# Fitting a helical minibinder to a bacterial tetratricopeptide repeat protein

The site on this bacterial tetratricopeptide repeat protein posed a problem of mixed chemistry. Its largely helical surface placed aromatic rings and small hydrophobic side chains beside positively charged groups. A binder had to cover nonpolar surface while leaving polar groups with either water or a new partner.

Target sequence: MDAGGIERVRNEGYLPKKEFQAWLAMGLARLSFVGKNWVEAEERFDTVVRLYPDSGVAAYSVYWRGVSRYKRTHNPADLSAVTGEFRLKYQESIWAKKASVWGD

Starting sequence of the 87-residue minibinder: NNEEEEEIREELMYRLIKILTKLFSKLGDEDAKKAIKLLFDFYISYQEGKSDPKIINKLIKYLTKYYGENEKVQAFIKFLKEFLKKQ

The predicted pose of the binder on its target:
Amino acid sequence: MDAGGIERVRNEGYLPKKEFQAWLAMGLARLSFVGKNWVEAEERFDTVVRLYPDSGVAAYSVYWRGVSRYKRTHNPADLSAVTGEFRLKYQESIWAKKASVWGD
Amino acid sequence: NNEEEEEIREELMYRLIKILTKLFSKLGDEDAKKAIKLLFDFYISYQEGKSDPKIINKLIKYLTKYYGENEKVQAFIKFLKEFLKKQ
């Protein structure tokens, strides 16, 4: 086993495979959300954020995880918490801008 | 063009909701807290392309009660009424 083989496997496996898995996980979370299964939607969006934090759907999932939590609790503080999360990561995302409504 | 106009309208809506949330937060009474929840519920519905006439009508009631003389709030109320007609 050579270093080039290991390096090549890492590069080939990281972006396309993880991005597909992230999109699938996000799609499942979206189905739970549309079905009004707020606990399940929150957990599935959380899975996207935890397992695929660098994917193209991570910021989207931060936003809708927080919305799912709010739908369950009816507490506006759960939406304001989303704004706080975007101060830590994904600040350039359109979802950070959309979440800024709840901040300050 | 229509796409640019919609982006500008959405940006103004973001800013107005943000300002209204701060204004209602300073009032601190139970009606003001309900108005904030209605603002957020409407905003989330708008992001989904949906509307709930109960949410929008109650939001209009609170906006009129507290800030009905403000020209930007009057414009927002008009927007909300037109949004109801599309749904």
């Amino acid at each position: 086993m050579d270093a080039g083989g290991i390096e090549r496997v890492r590069n080939e496996g990281y972006l396309p495979k993880k991005e597909f898995q992230a999109w699938l996980a996000m799609g499942l979370a979206r189905l739970s959300f549309v079905g009004k299964n707020w606990v399940e939607a929150e957990e599935r969006f959380d899975t996207v954020v935890r397992l695929y934090p660098d994917s193209g759907v991570a910021a989207y999932s931060v936003y809708w995880r927080g919305v799912s939590r709010y739908k369950r609790t009816h507490n506006p503080a759960d939406l304001s918490a989303v704004t706080g999360e975007f101060r830590l990561k994904y600040q350039e995302s359109i979802w950070a801008k959309k979440a800024s409504v709840w901040g300050d | 063009n229509n796409e640019e106009e919609e982006e500008i309208r959405e940006e103004l809506m973001y800013r107005l909701i943000k300002i209204l949330t701060k204004l209602f937060s300073k009032l601190g009474d139970e009606d003001a807290k309900k108005a904030i929840k209605l603002l957020f519920d409407f905003y989330i519905s708008y992001q989904e392309g949906k509307s709930d006439p109960k949410i929008i009508n109650k939001l209009i009631k609170y906006l009129t009660k507290y800030y009905g003389e403000n020209e930007k709030v009057q414009a927002f109320i008009k927007f909300l009424k037109e949004f109801l007609k599309k749904q």

Every structure and binding effect described here was computed rather than measured. Each mutant was built from, and compared with, the current lead, meaning the best design up to that point. Target residues are labelled as such, and all others belong to the binder.

## I17->Y + K22->V

For I17->Y + K22->V, predicted binding deteriorated sharply. On the first helix, I17 had rested against target V101, and K22 had formed a salt bridge with target D104. The mutant could not be placed reliably. Crowding by tyrosine or loss of the charge pair could have been responsible.

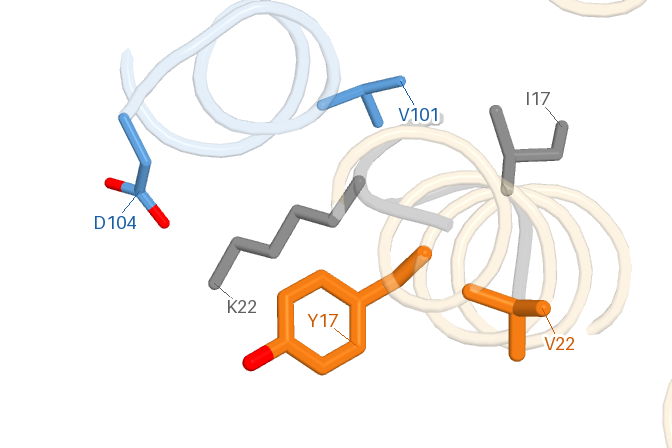
I17->Y + K22->V laid onto the earlier pose near target V101 and D104, with old side chains gray, new ones orange and target residues blue. These views use one predicted model apiece and draw its polar contacts as dashes; the description keeps to bonds found in a majority of the models.

## F40->L + E48->D

The predicted affinity of F40->L + E48->D decreased. On the second helix, F40 had covered target P76, L79 and W102, while E48 had paired with target R30 and lain against target F33 and W64. Both substitutions kept the general chemistry but reduced reach. No dependable complex emerged to show which mattered.

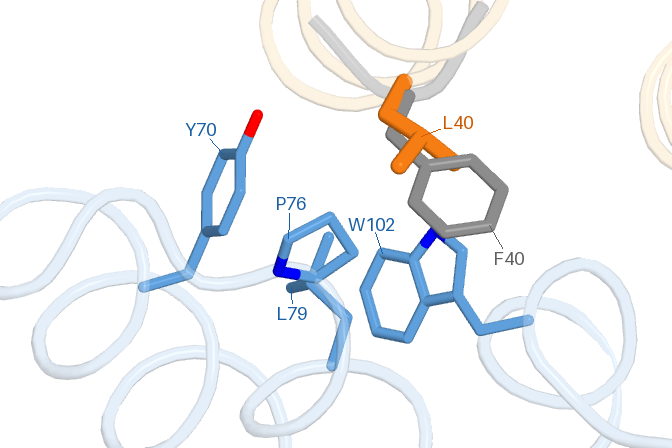
F40->L beside target Y70, P76, L79 and W102.

## K37->R + F40->E

In the predictions, K37->R + F40->E appeared to compromise binding. R37 settled against target H74, which lysine had only grazed, but E40 retained only target L79 among the phenylalanine's partners. A carboxylate is costly to strip of water, and placing one in this nonpolar patch may have outweighed any gain.

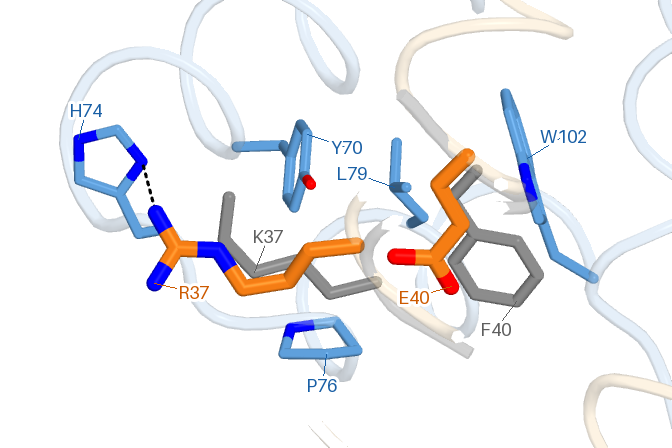
K37->R + F40->E with target Y70, H74, P76, L79 and W102.

## F40->S + Q87->N

As modelled, F40->S + Q87->N may well have bound more tightly than the starting design, and it became the current lead. S40 exchanged the ring's broad packing for a hydrogen bond to target W102, and Q47 switched its hydrogen bond from target K98 to target Y63. Residue 87, at the chain's end, made no lasting contact in either form. A small, neutral hydroxyl beside the tryptophan was therefore the likelier explanation, although it was not tested alone.

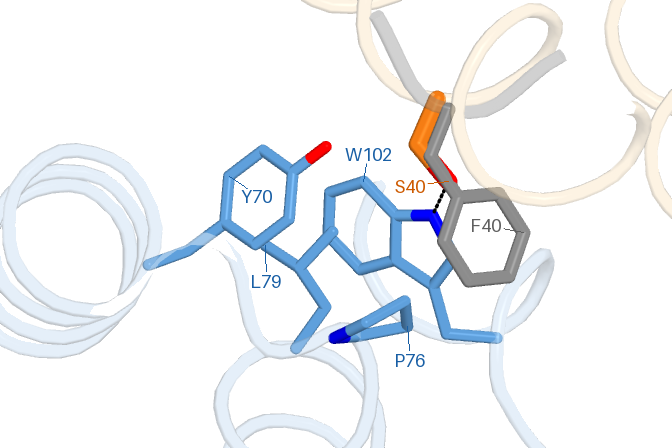
F40->S among target Y70, P76, L79 and W102.

## K22->Y + Y43->D

For K22->Y + Y43->D, computed binding worsened greatly, with no reliable placement on the target. K22 had touched target D104. Y43 had hydrogen-bonded to the backbone of target K98 and packed against target K98, V101 and W102. A short, charged aspartate could probably do neither job, though the substitution at 22 may also have contributed.

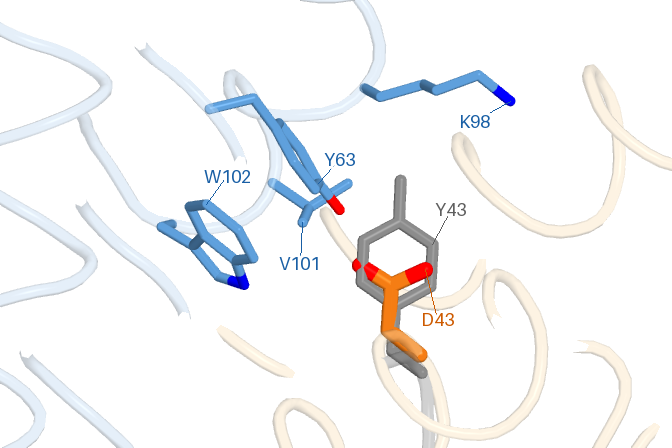
Y43->D with target Y63, K98, V101 and W102.

## K37->R

The predicted affinity of K37->R increased, making this mutant the current lead. Lysine had merely brushed target Y70 and H74. Arginine packed against both and target P76, hydrogen-bonded to the backbone of target H74, and bonded through its own backbone to target Y70. Its flat guanidinium group, rich in hydrogen-bond donors, plausibly suited this loop.

The gain came although D41 stopped packing against target Y70 and I44 left target L79. It also pointed to F40->E as the likely problem in the earlier pairing.

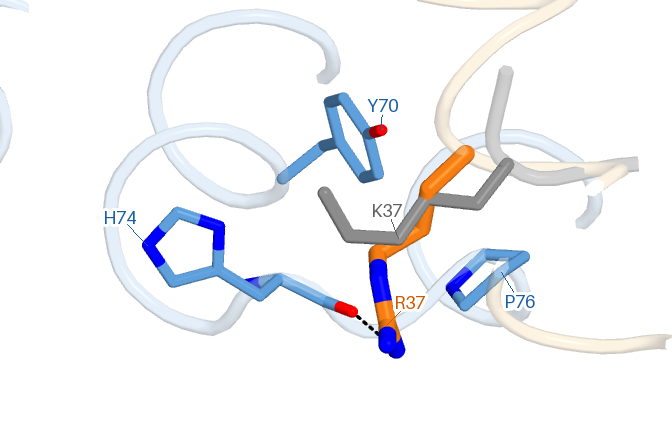
K37->R beside target Y70, H74 and P76.

## R37->W

In the calculations, R37->W appeared to weaken binding. Tryptophan kept the hydrogen bond to the backbone of target H74 and the contact with target P76, but lost target Y70 and the packing against target H74. A new contact between Q47 and target K98 did not compensate. The rigid ring seemingly followed this surface less well than flexible arginine.

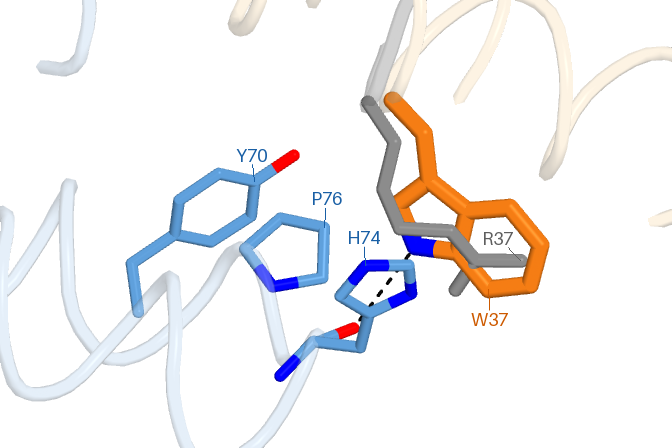
R37->W beside target Y70, H74 and P76.

## E11->Y + K18->Q

As modelled, E11->Y + K18->Q may well have bound far less tightly than the current lead. Y11 gave up the salt bridge to target K97 and found no steady replacement. Q18 kept lysine's contact with target V101 and added a hydrogen bond to target S100, while Y43 stopped packing against target K98. The missing charge pair was the most plausible cause, though it was not isolated.

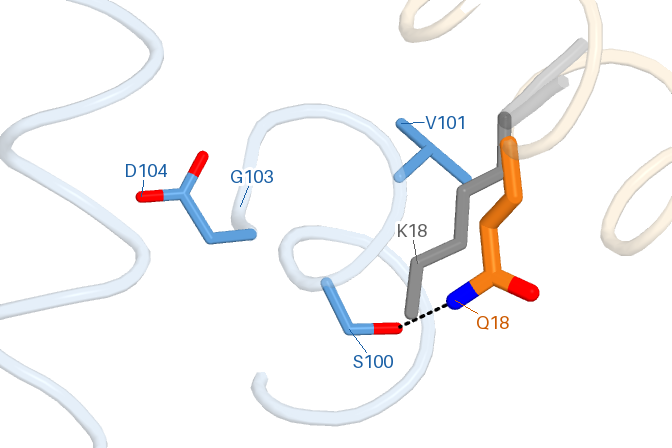
K18->Q near target S100, V101, G103 and D104.

## I44->L + Q47->R

For I44->L + Q47->R, predicted binding deteriorated markedly. Leucine, which branches farther from the backbone than isoleucine, kept target V67, Y70 and W102 but lost target W64. R47 preserved the hydrogen bond to target Y63 and reached target W95 and K98, bringing two positive charges close together. I17, R37 and Y43 also lost interactions. Both altered shape and repulsion could have unsettled the interface.

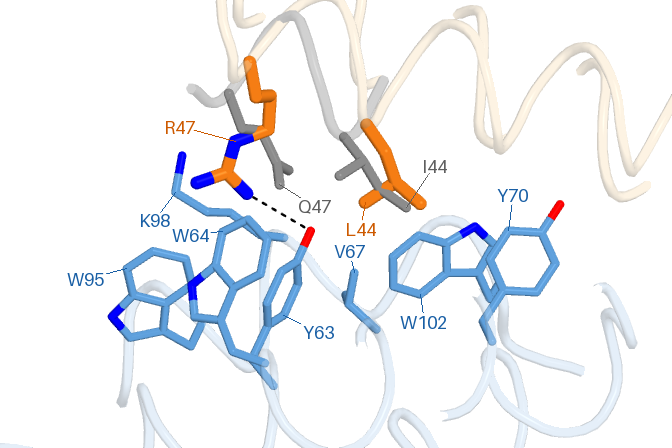
I44->L + Q47->R with target Y63, W64, V67, Y70, W95, K98 and W102.

## F42->V + Y43->A

The computed affinity of F42->V + Y43->A fell steeply, and no trustworthy complex emerged. Alanine had neither the ring that covered target V101 and W102 nor the hydroxyl to reach the backbone of target K98. F42 had made no steady target contact, but shrinking it could have disturbed the binder's own packing.

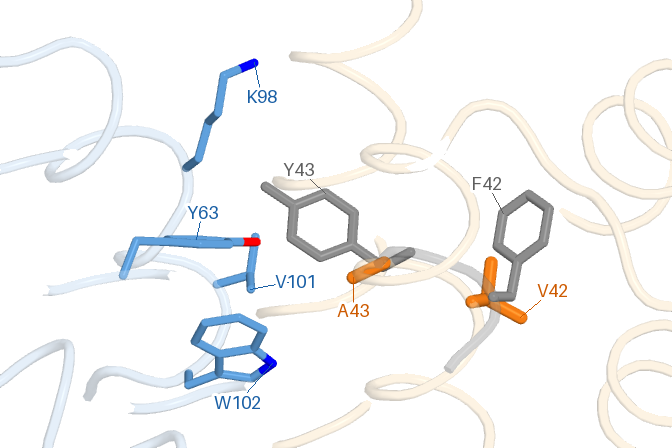
F42->V + Y43->A with target Y63, K98, V101 and W102.

## Y14->N + R37->W

In the predictions, Y14->N + R37->W appeared to compromise binding severely, leaving the binder's placement uncertain. Y14 had hydrogen-bonded to target S100 and leaned on target V101, while R37 had held target Y70, H74 and P76. Because R37->W alone had cost less in the same lead, losing the tyrosine probably added damage of its own.

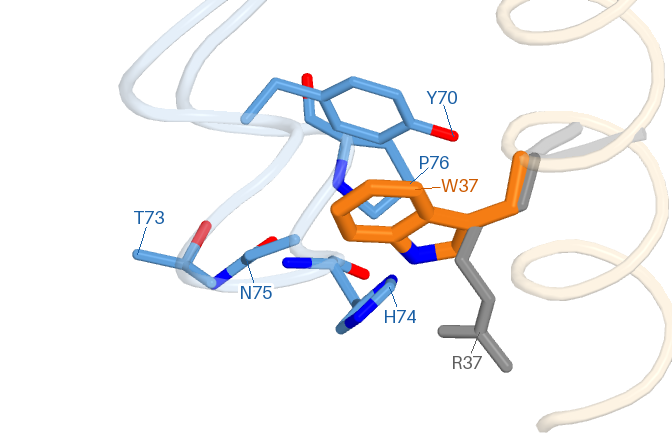
R37->W laid onto the earlier pose near target Y70, H74, N75 and P76.

## Y43->K + Q47->R

As computed, Y43->K + Q47->R may well have bound far more weakly than the current lead. Y43 had engaged target K98, V101 and W102, and Q47 had bonded to target Y63. The mutant removed the ring and introduced two positive charges near target K98. Lost packing and repulsion were reasonable suspects, but there was no reliable structure to check.

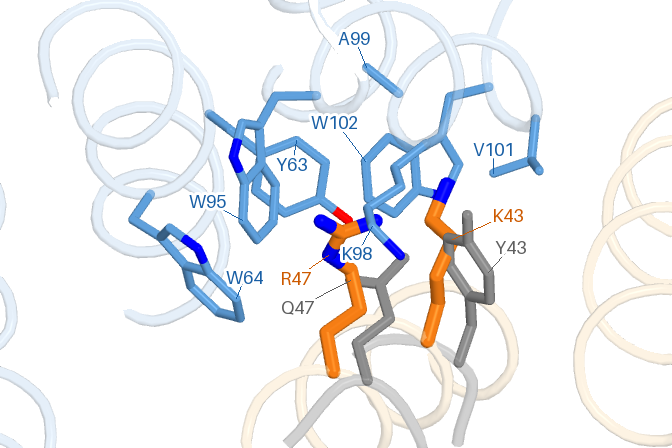
Y43->K + Q47->R laid onto the earlier pose near target Y63, W64, K98, V101 and W102.

## I17->V + T21->V

For I17->V + T21->V, predicted binding improved, and both substitutions entered the current lead. The smaller V17 still touched target V101. T21 had only skimmed that residue, whereas V21 packed against target W102. S40 also gained packing there, while Y43 lost its packing against target K98. Swapping threonine's hydroxyl for a methyl plausibly gave the tryptophan a better nonpolar neighbour, although the two substitutions were not separated.

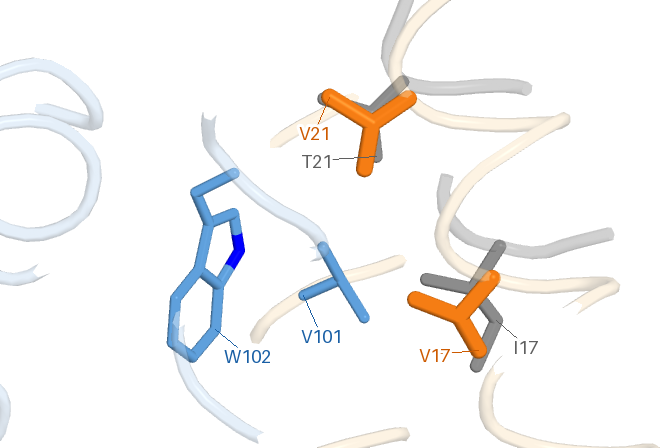
I17->V + T21->V beside target V101 and W102.

## S40->Q + I44->V

The predicted affinity of S40->Q + I44->V decreased greatly, and its position on the target was unresolved. S40 had bonded to and packed against target W102, and I44 had spanned target W64, V67, Y70 and W102. Glutamine may have been too long to reproduce serine's bond, and valine too short to fill isoleucine's space.

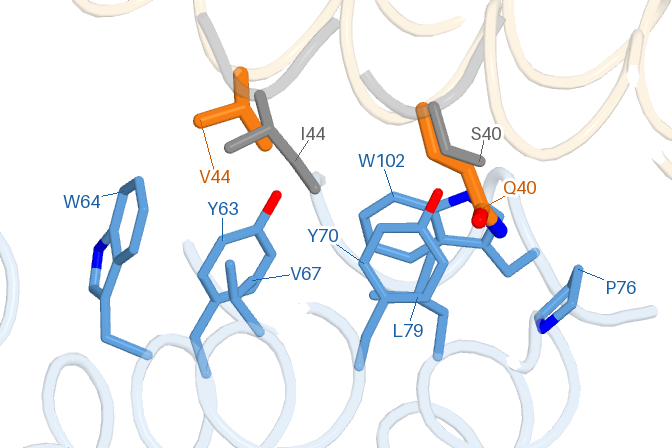
S40->Q + I44->V laid onto the earlier pose near target W64, V67, Y70, L79 and W102.

## E10->Y + I36->D

In the calculations, E10->Y + I36->D appeared to damage binding badly. Residue 10 only grazed target K98 in either form. D36 still met target P76, but now presented a charge to a nonpolar ring, a likely penalty. K33, R37 and S40 lost packing against target P76, Y70 and W102, respectively, and gains at Y43, I44 and Q47 did not make up for it.

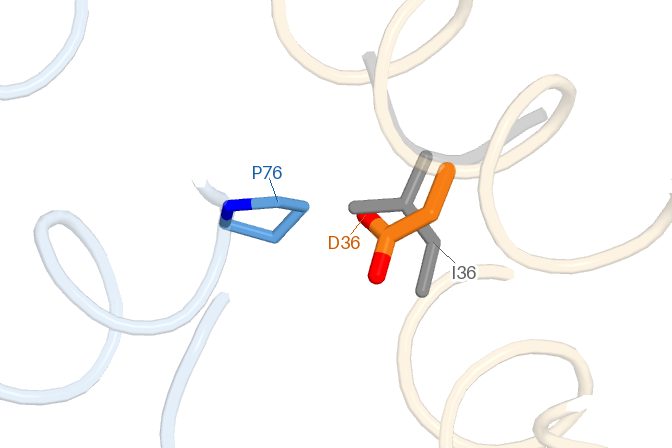
I36->D beside target P76.

## L38->D

Taken alone, L38->D was predicted to bind less tightly than the current lead. Neither residue made steady contact with the target, so the contacts did not explain the result. Aspartate is a poor helix former and may have destabilized the helix carrying much of the interface.

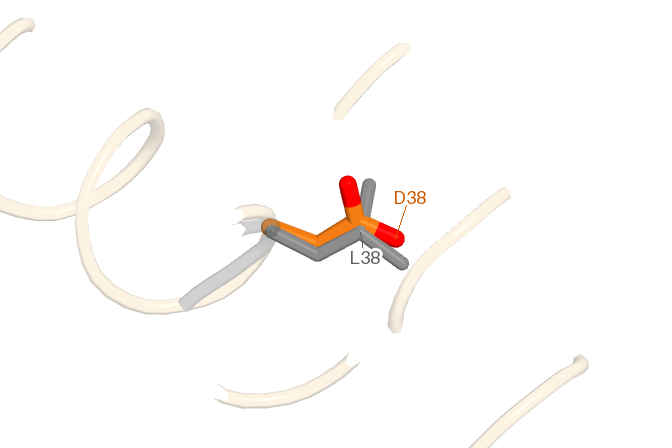
L38->D, with no target residue close enough to be drawn.

## I36->S + I44->V

For I36->S + I44->V, modelled binding deteriorated sharply. S36 let go of target P76, and V44 lost target Y70 while keeping target W64, V67 and W102. K33 also left target P76, and R37 left target Y70. Despite new contacts at K18 and Q47, the smaller side chains seemed to loosen this whole edge of the site.

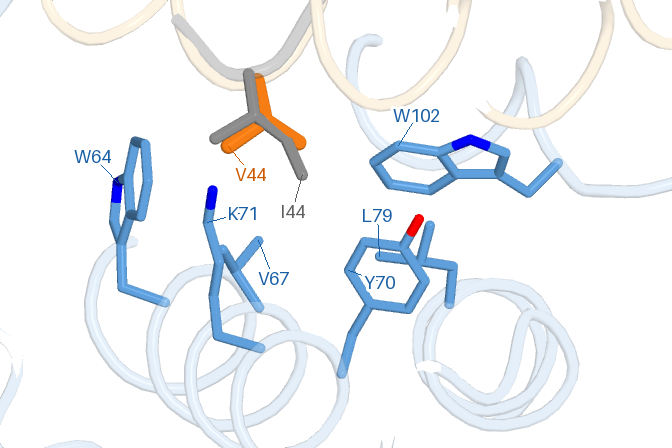
I44->V among target W64, V67, Y70, K71, L79 and W102.

## E10->D + E48->D

The predicted affinity of E10->D + E48->D was roughly maintained, and the current lead stayed in place. D10 lost only a glancing contact with target K98. D48 no longer reached target F33, but kept target W64 and the salt bridge to target R30. Elsewhere, I44 and Q47 gained packing while K33 and R37 lost some. Keeping the charge apparently sufficed at 48, suggesting that F40->L had been the costlier half of its earlier pairing.

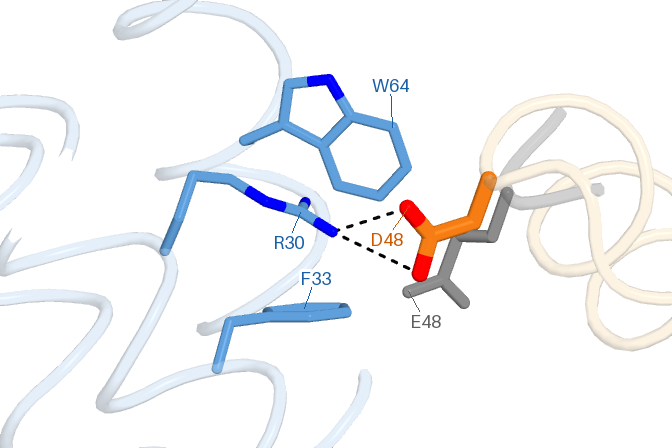
E48->D beside target R30, F33 and W64.

## The final design

The best design carried I17->V + T21->V + K37->R + F40->S + Q87->N. It had a confidently modelled interface and was predicted to bind far better than the start.

Final sequence: NNEEEEEIREELMYRLVKILVKLFSKLGDEDAKKAIRLLSDFYISYQEGKSDPKIINKLIKYLTKYYGENEKVQAFIKFLKEFLKKN

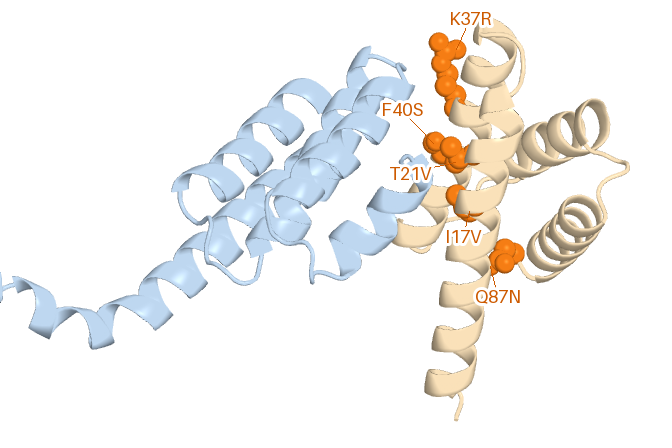
The whole final complex, with the target pale blue, the binder pale orange and side chains that differ from the start as orange spheres.

## What this target wants from a binder

The predictions favored a close nonpolar fit around target V101 and W102. Tyrosines at 14 and 43 combined packing with hydrogen bonds, the valine pair at 17 and 21 added compact hydrophobic surface, and isoleucine at 44 extended the fit to target W64, V67 and Y70. At 40, the favored design used a small serine that hydrogen-bonded to target W102.

Around this centre, they favored arginine at 37 against the loop bearing target H74, hydrophobic I36 against target P76, and neutral Q47 beside target Y63. Acidic residues at 11 and 48 paired with target K97 and R30, respectively, with either acid apparently tolerated at 48. Of these preferences, only arginine at 37 rested on single substitutions, and the rest were inferred from pairs.

The predictions argued against removing either tyrosine or the acid at 11, reshaping I44, adding negative charge at 36 or 40, and placing positive charge near target K98. They also disfavored aspartate in place of L38, even though that position made no steady contact with the target.